# Tuning a minibinder against an amidase, side chain by side chain

A tryptophan sits in a loop of N-acetylmuramoyl-L-alanine amidase, offering its broad indole ring to anything that settles beside it. This enzyme is our target, and the design facing it is a 65-residue minibinder with three helices. Every structure and outcome here is computed rather than measured, and real binding may differ.

Target sequence: MAGAKTWSKLGYETADEVTPGGRTIKKIILHCSATPEGEDYSIDTIDHSHKARNFSYYIDPDTKEKHYIGYHYIIKRDGTIVRCRPENVRGCHTSNHNYDSIGICYIGGCPARSVKDWNKQGKDTRTEAQKASINKLVRELKGKYGNPEVYGHRDFAAKACPSFDARTEFKNFK

Starting binder: QLDDDDFEAFFAAYEILYELTKDFPEEVIDELFKKFFKKFLESDSDDEDEFEDYAEDLVKAYLNQ

The two are predicted to dock like this:
Amino acid sequence: MAGAKTWSKLGYETADEVTPGGRTIKKIILHCSATPEGEDYSIDTIDHSHKARNFSYYIDPDTKEKHYIGYHYIIKRDGTIVRCRPENVRGCHTSNHNYDSIGICYIGGCPARSVKDWNKQGKDTRTEAQKASINKLVRELKGKYGNPEVYGHRDFAAKACPSFDARTEFKNFK
Amino acid sequence: QLDDDDFEAFFAAYEILYELTKDFPEEVIDELFKKFFKKFLESDSDDEDEFEDYAEDLVKAYLNQ
């Protein structure tokens, strides 16, 4: 990596960047996994893929194991909310916007595998359970952090993620 | 710069790699995932089937050492 890029310098942070007393959160940023409609994916896969990208680790507060997931929360297709990176640890999910945000990723965001070029298209594949869980979590975080604004990854990058207009959907959300 | 955007199109292929390797020692899983990521960085292809095939090739190469 030395010739083209230094991965240790590409926008990740280590576990020693825990913020005592918490972080000031100004944004909630919604993501999708960009995976085919109808399929769920293991949290371990995300963890290993983020580790391979040299994302900073965090210490799981229950098991004391190192994990590397850049999102604070992952929402499985059945609506299960998986707590990942602790909220007081800087995320690794949105370049230049990790320091003051909470990252939430739902599994989905692309059409079914039978669709031509499914991986080049965005689709709002949120199940009703995922929508309910995202709304619950966003409401809780807005109450906790003084009503941070909700964005999609697309508001900060040229991409379809999270495959719906999160900013408009949550504009007047209470 | 690389961020989560570059990997969203590859979660499906990463799942294949994980399912093939989950019973391997952690150090081997880490090595194979790094090789897979390096292939993504070096490739100008975004064809998911090609990366799923590559995941299988990585495991075959490891098992033949």

In the starting model, the binder's first helix reaches from that tryptophan, Trp118, past the target's Tyr41 to a target helix spanning Asp44 to Arg53. Binder helix 2 leans on the same target helix, while helix 3 meets the target's Arg113 and Trp118. Each candidate is made from the best design so far, the incumbent.

## 1. Phe7Glu/Phe33His

Given Phe7Glu/Phe33His, the binder is expected to bind the target far worse. Binder Phe7, in the N-terminal loop, rests on target Arg53, and Phe33 in helix 2 covers target His48 and Ser49. With both rings replaced by polar groups, the binder cannot be placed reliably, and the blame cannot be divided. The starting design stays.

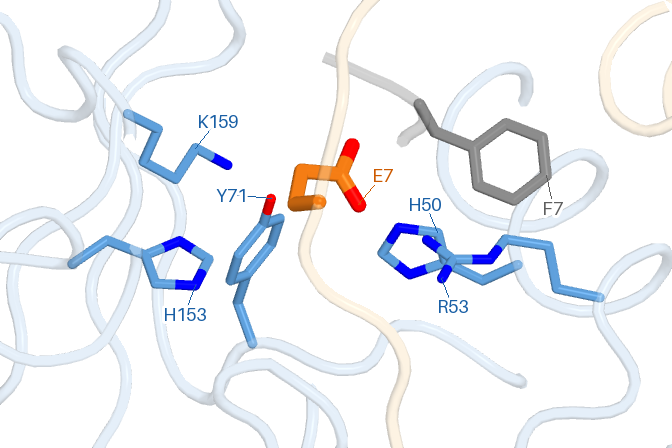
Phe7Glu laid onto the earlier pose, with the old side chain gray, the new one orange, and target residues including His50, Arg53 and Tyr71 blue. Each close-up shows one of several predicted models, with close polar atoms joined by dashes; the text follows the consensus of the predictions, so the two can differ.

## 2. Glu48Arg

The predicted effect of Glu48Arg on affinity is detrimental. Either side chain at this helix 3 position lies against target Trp118, but arginine brings a positive charge near target Arg113. Repulsion may contribute as the binder shifts and its Glu8 loses a salt bridge to target Lys159. The mutation is dropped.

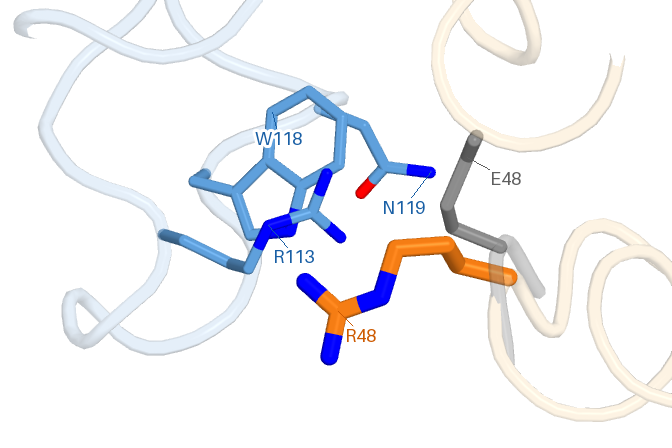
Glu48Arg beside target Arg113, Trp118 and Asn119.

## 3. Phe7Asp/Phe40Gln

Versus the incumbent, Phe7Asp/Phe40Gln is predicted to bind far better. Binder residue 7 leaves target Arg53 to hydrogen-bond with target Tyr71, while its backbone bonds to target Lys159 and the His93 backbone. Binder Asp6 also gains a hydrogen bond to target His153. In helix 2, residue 40 goes from no lasting contact to grazing target Arg53. The loop's polar network is the likelier cause, though neither mutation is tested alone. Both are carried forward.

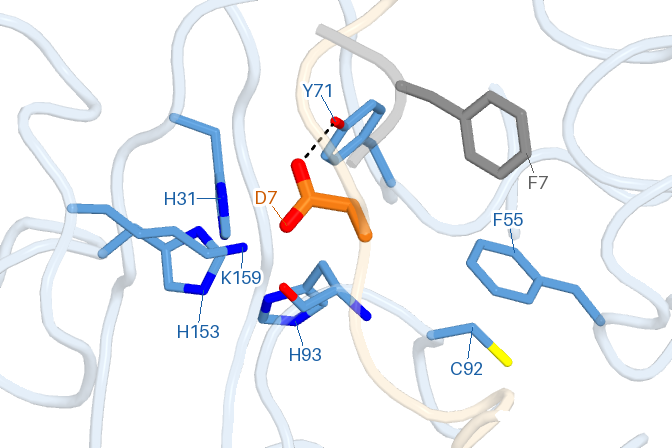
Phe7Asp among target Tyr71, His93, His153 and Lys159, with the old binder laid onto the new pose.

## 4. Glu15Gln

After Glu15Gln, the binder is expected to hold the target about as tightly as the incumbent does. At this helix 1 position, acid and amide both touch target Tyr41 and Thr45 and hydrogen-bond to Ser42 and Thr45, suggesting that the charge is dispensable. Glu15 stays.

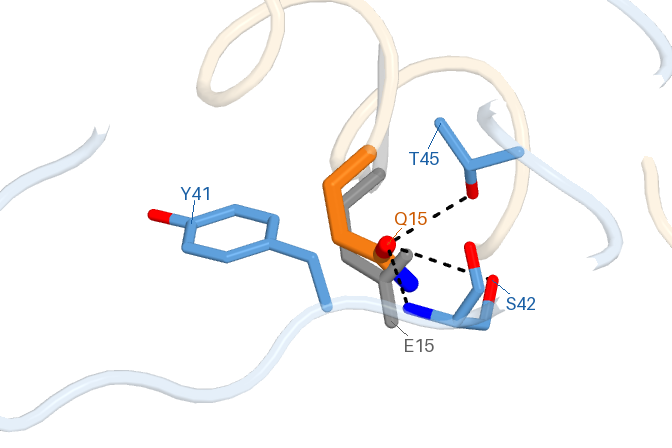
Glu15Gln with target Tyr41, Ser42 and Thr45.

## 5. Asp7Tyr/Asp30Ser

If you make Asp7Tyr/Asp30Ser, predicted binding goes down. Tyrosine settles on target Arg53, giving up the aspartate's bonds to target Tyr71, His93 and Lys159. In binder helix 2, Ser30 trades a salt bridge with target Lys51 for a hydrogen bond, although binder Glu26 picks up a bridge there. Either mutation could be responsible, and neither is kept.

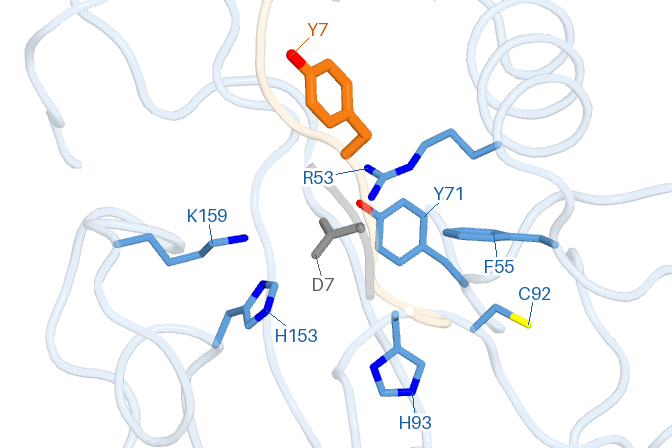
Asp7Tyr with target Arg53, Tyr71, His93 and Lys159.

## 6. Asp6Ile

The Asp6Ile variant is expected to lose affinity. Binder Asp6, in the N-terminal loop, touches target Ser95 and hydrogen-bonds to target His153. An isoleucine side chain cannot make that bond and only brushes target Arg53, which plausibly explains the loss. The incumbent stands.

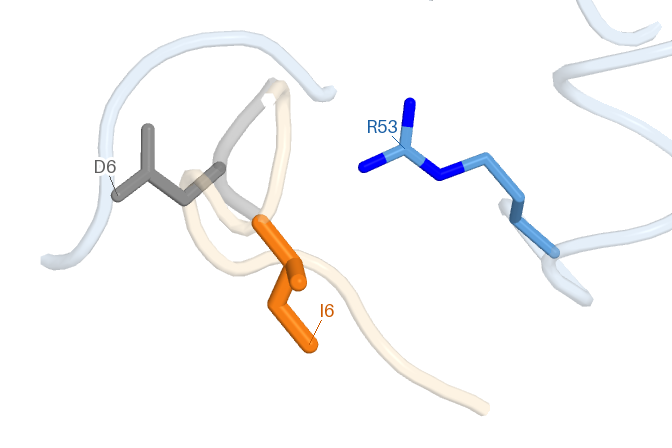
Asp6Ile near target Arg53, with the old binder laid onto the new pose.

## 7. Glu8Arg

If the binder is given Glu8Arg, it is predicted to bind worse. In the incumbent, this loop glutamate forms a salt bridge with target Arg53. Reversing the charge removes that attraction, the new arginine finds no regular partner, and the binder shifts. Glu8 is retained.

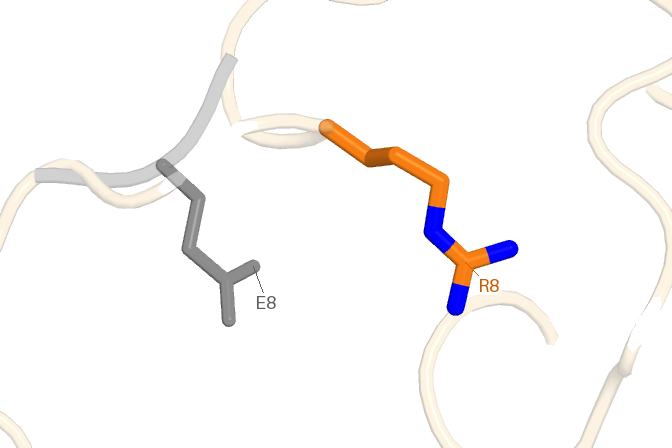
Glu8Arg, with the old binder laid onto the new pose and no target residue close enough to draw.

## 8. Tyr14Pro/Phe37Leu

The modelled effect of Tyr14Pro/Phe37Leu on affinity is strongly detrimental. Binder Tyr14 lies on target Ser49, and Phe37 on target Ala52 and Arg53. Neither replacement keeps a foothold, and the pose moves. Proline, lacking a backbone NH, may distort helix 1, while leucine offers less surface from helix 2. Their effects cannot be separated, and both are discarded.

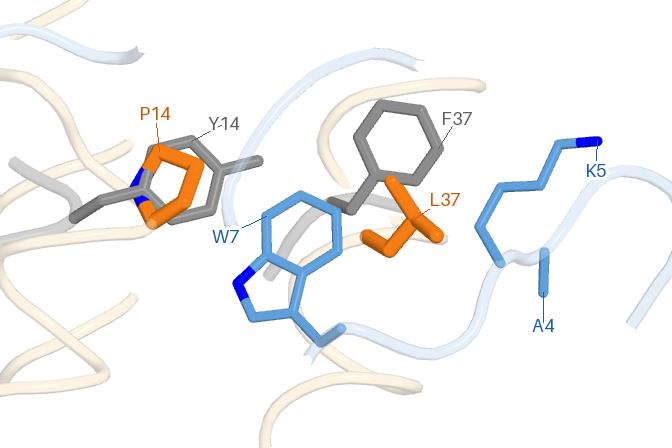
Tyr14Pro/Phe37Leu with target Ala4, Lys5 and Trp7, the old binder laid onto the new pose.

## 9. Glu15Arg

Versus the incumbent, Glu15Arg is predicted to bind about equally well. The hydrogen bonds to target Ser42 and Thr45 go, but arginine reaches a salt bridge with target Glu39 and bonds to the Asp40 backbone. These gains may offset both that loss and the nearby positive charge of target Arg113. The incumbent is unchanged.

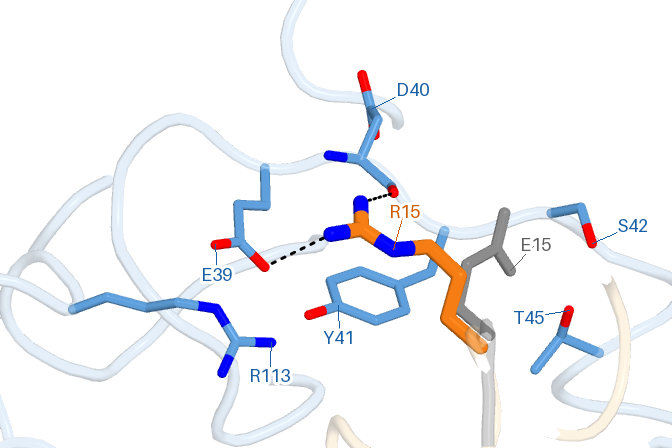
Glu15Arg among target Glu39, Asp40, Tyr41 and Arg113.

## 10. Phe11Asn

After Phe11Asn, the binder is expected to hold the target more tightly than the incumbent does. By this stage, Phe11 in binder helix 1 has no consistent partner. Asparagine touches target Tyr41 and hydrogen-bonds to it and to the target's Ser33 backbone, so a small amide seems to suit this polar spot. The binder also shifts, its Asp3 gaining backbone bonds with target His93 and Asn98. This candidate becomes the incumbent.

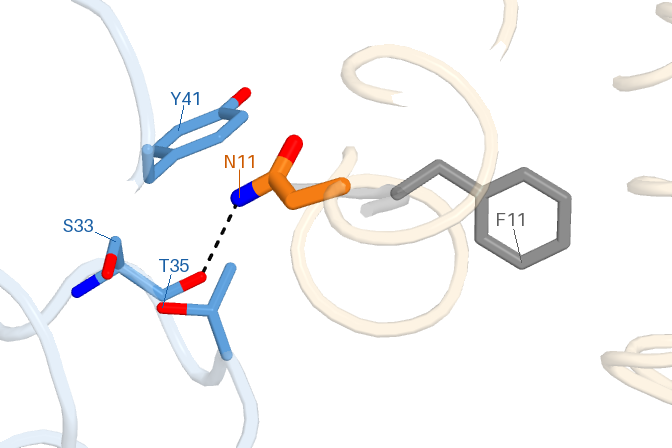
Phe11Asn with target Ser33, Thr35 and Tyr41.

## 11. Glu15Lys

Make Glu15Lys, and computed binding goes down. Lysine still touches target Tyr41 but exchanges the bonds to target Ser42 and Thr45 for one to the Asp40 backbone, and the pose shifts. Unlike arginine earlier, it finds no salt bridge with target Glu39, which may leave the loss uncompensated. It is not kept.

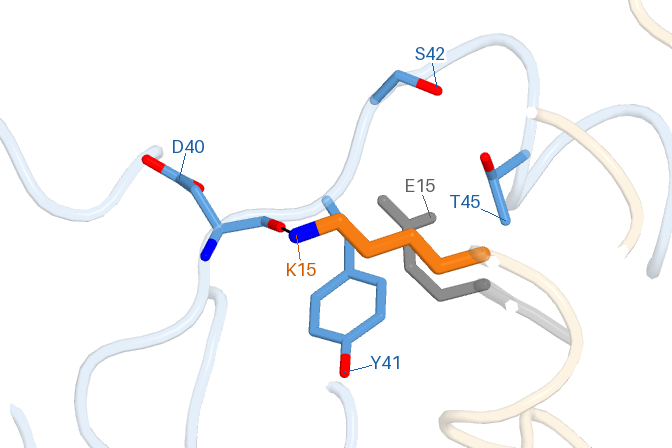
Glu15Lys with target Asp40, Tyr41, Ser42 and Thr45.

## 12. Asp7Gln/Asp23Glu

The Asp7Gln/Asp23Glu variant is predicted to lose a great deal of affinity. In the incumbent's current pose, binder Asp7 forms a salt bridge with target Arg53, whereas neutral glutamine only rests against target Tyr71. Binder loop residue 23 has no stable target contact in either form. That points toward position 7 without proving it. Both aspartates stay.

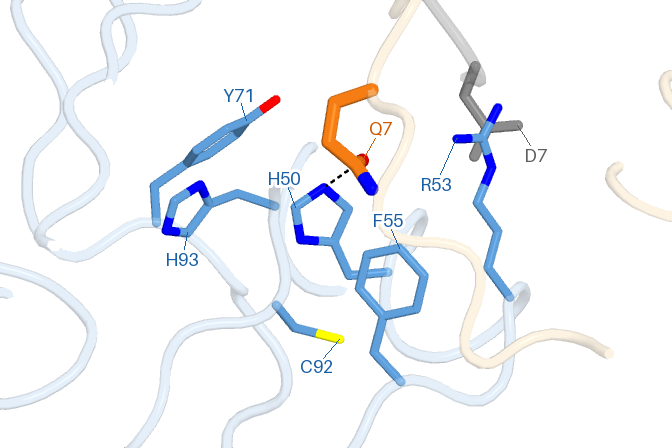
Asp7Gln near target Arg53, Tyr71 and His93, with the old binder laid onto the new pose.

## 13. Glu48Lys

No real effect on affinity is expected from Glu48Lys. Binder Glu48 now pairs with target Arg113 and touches Trp118, while lysine moves to target Asn119. The contacts do not explain why losing a salt bridge costs so little, though lysine seems to avoid the charge conflict that arginine met. Glu48 remains.

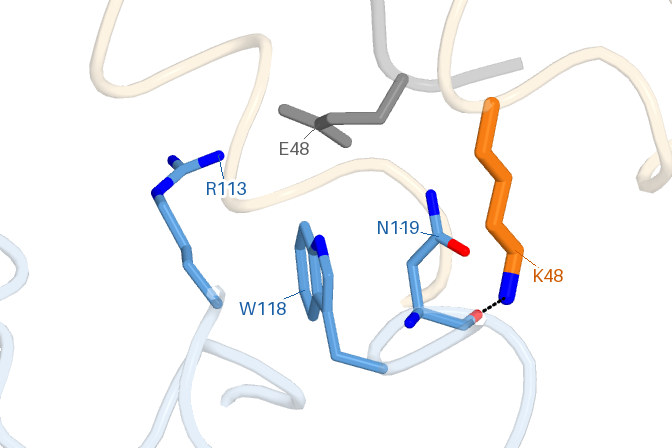
Glu48Lys beside target Arg113, Trp118 and Asn119.

## 14. Glu15Gln

Versus the incumbent, which now carries Asn11, Glu15Gln is predicted to bind better. Glutamine preserves the hydrogen bonds to target Ser42 and Thr45 and adds packing against Thr45. Farther off, binder Asp3 moves to target Ser95 and Asn96. The same mutation made no clear difference in candidate 4, so its value apparently depends on the setting that Asn11 creates. Gln15 is carried forward.

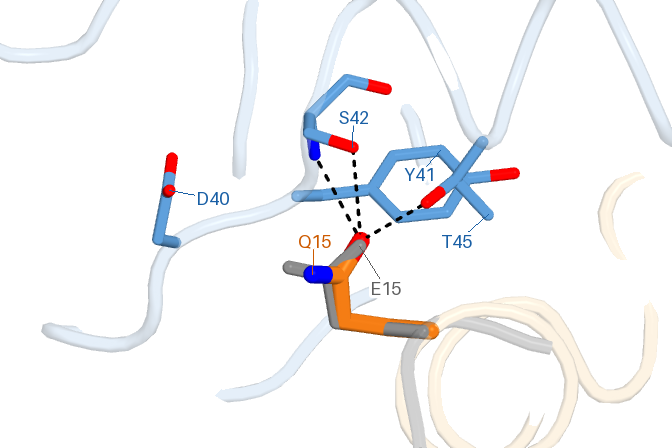
Glu15Gln with target Asp40, Tyr41, Ser42 and Thr45.

## 15. Glu8Tyr

After Glu8Tyr, the modelled binder holds the target more loosely than the incumbent does. Binder Glu8 now nestles against target Ala34 and Cys161 and forms a salt bridge with Lys159. The bulky, uncharged tyrosine merely skims target Asn119 and Ala160. As with Glu8Arg, losing a charge pair is a likely cause, and the glutamate stays.

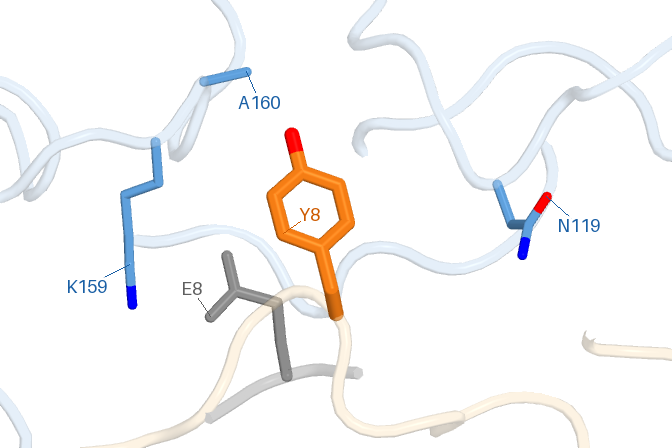
Glu8Tyr near target Asn119, Lys159 and Ala160, with the old binder laid onto the new pose.

## 16. Asn11Gln

If you make Asn11Gln, predicted binding falls. Glutamine keeps the hydrogen bond to target Tyr41 but misses the target's Ser33 backbone. The amide is the same, so one extra methylene probably spoils the geometry for reaching both partners. Asn11 is retained.

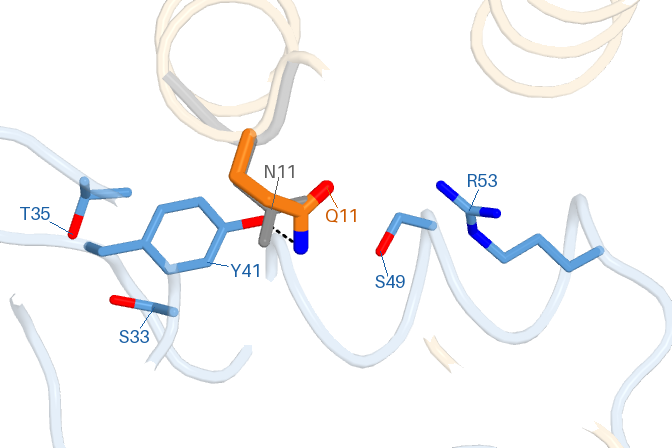
Asn11Gln with target Ser33, Thr35 and Tyr41.

## 17. Asp5Ala/Asp44Gly

The Asp5Ala/Asp44Gly variant is expected to lose affinity. Binder Asp5 hydrogen-bonds to target His153 and the Ser95 backbone; alanine instead touches target Phe55 and pairs backbone to backbone with His93. Binder loop residue 44 makes no lasting contact either way, although glycine could loosen that loop. Either mutation may matter, and both are dropped.

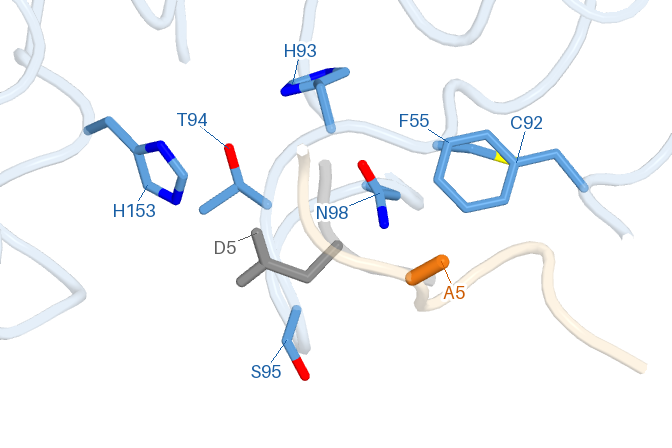
Asp5Ala among target Phe55, His93, Ser95 and His153.

## 18. Phe37Tyr

Given Phe37Tyr, the binder is expected to bind much as before. From binder helix 2, both rings lie on target Ala52 and Arg53, and the added hydroxyl finds no hydrogen-bond partner on the target. The shared aromatic face seems to do the work. Phe37 stays.

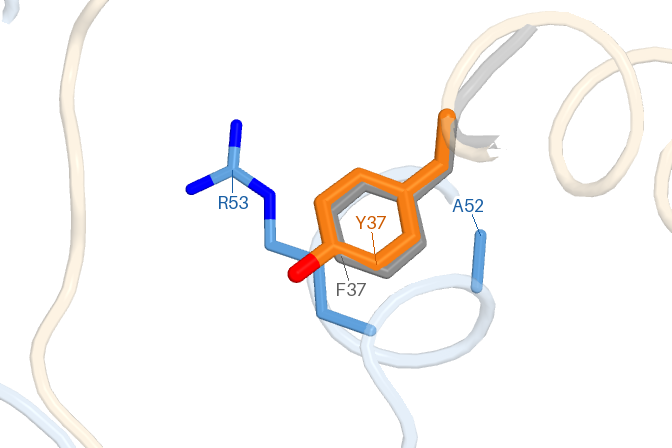
Phe37Tyr beside target Ala52 and Arg53.

## 19. Phe33His

The predicted effect of Phe33His on affinity is strongly detrimental. Binder Phe33 spans target Thr45, His48 and Ser49, whereas the smaller, more polar histidine scarcely reaches target Ala52. Binder Tyr14 picks up contacts on the vacated patch, apparently without making up for it. This mutation may also account for much of the loss in candidate 1. The incumbent stands.

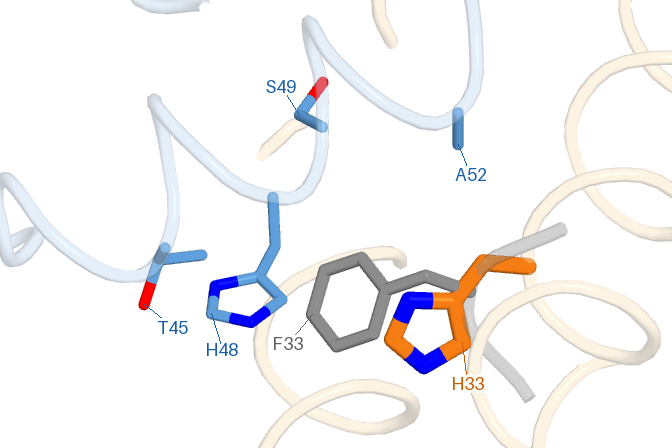
Phe33His with target Thr45, His48, Ser49 and Ala52.

## What this target wants

The best design overall is candidate 14, carrying Phe7Asp/Phe11Asn/Glu15Gln/Phe40Gln. It is predicted to bind far better than the start, and its interface is modelled with confidence.

Final binder: QLDDDDDEAFNAAYQILYELTKDFPEEVIDELFKKFFKKQLESDSDDEDEFEDYAEDLVKAYLNQ

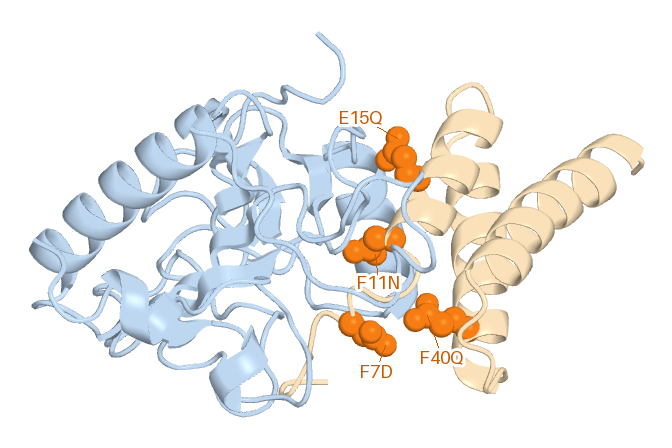
The whole final complex, with the target pale blue, the binder pale orange, and side chains that differ from the start as orange spheres.

The predictions favor an acidic N-terminal loop on the binder. Its aspartates at positions 3 to 7 spread over a polar, basic target surface that includes Arg53, Tyr71, Arg90, Ser95 and His153, while its Glu8 pairs with target Lys159. The loop's partners change between models, so its chemistry is a safer lesson than any one contact. Single mutations support binder Asp6 and Glu8; the case for Asp5 and Asp7 rests on paired ones.

Along binder helix 1, the predictions favor amides of particular lengths: asparagine at 11 to link target Ser33 and Tyr41 and, with that in place, glutamine at 15 for target Ser42 and Thr45. Against the target helix they favor aromatic rings, most clearly phenylalanine at binder position 33, with phenylalanine or tyrosine at 37. Binder Tyr14 and Tyr18 also meet this helix, though neither is tested alone.

The predictions argue against hydrophobic or positive replacements for the binder's N-terminal acids, histidine at 33, glutamine at 11, and proline at 14 combined with leucine at 37. Positive charge at binder positions 15 and 48 is tolerated at best, and brings no predicted gain.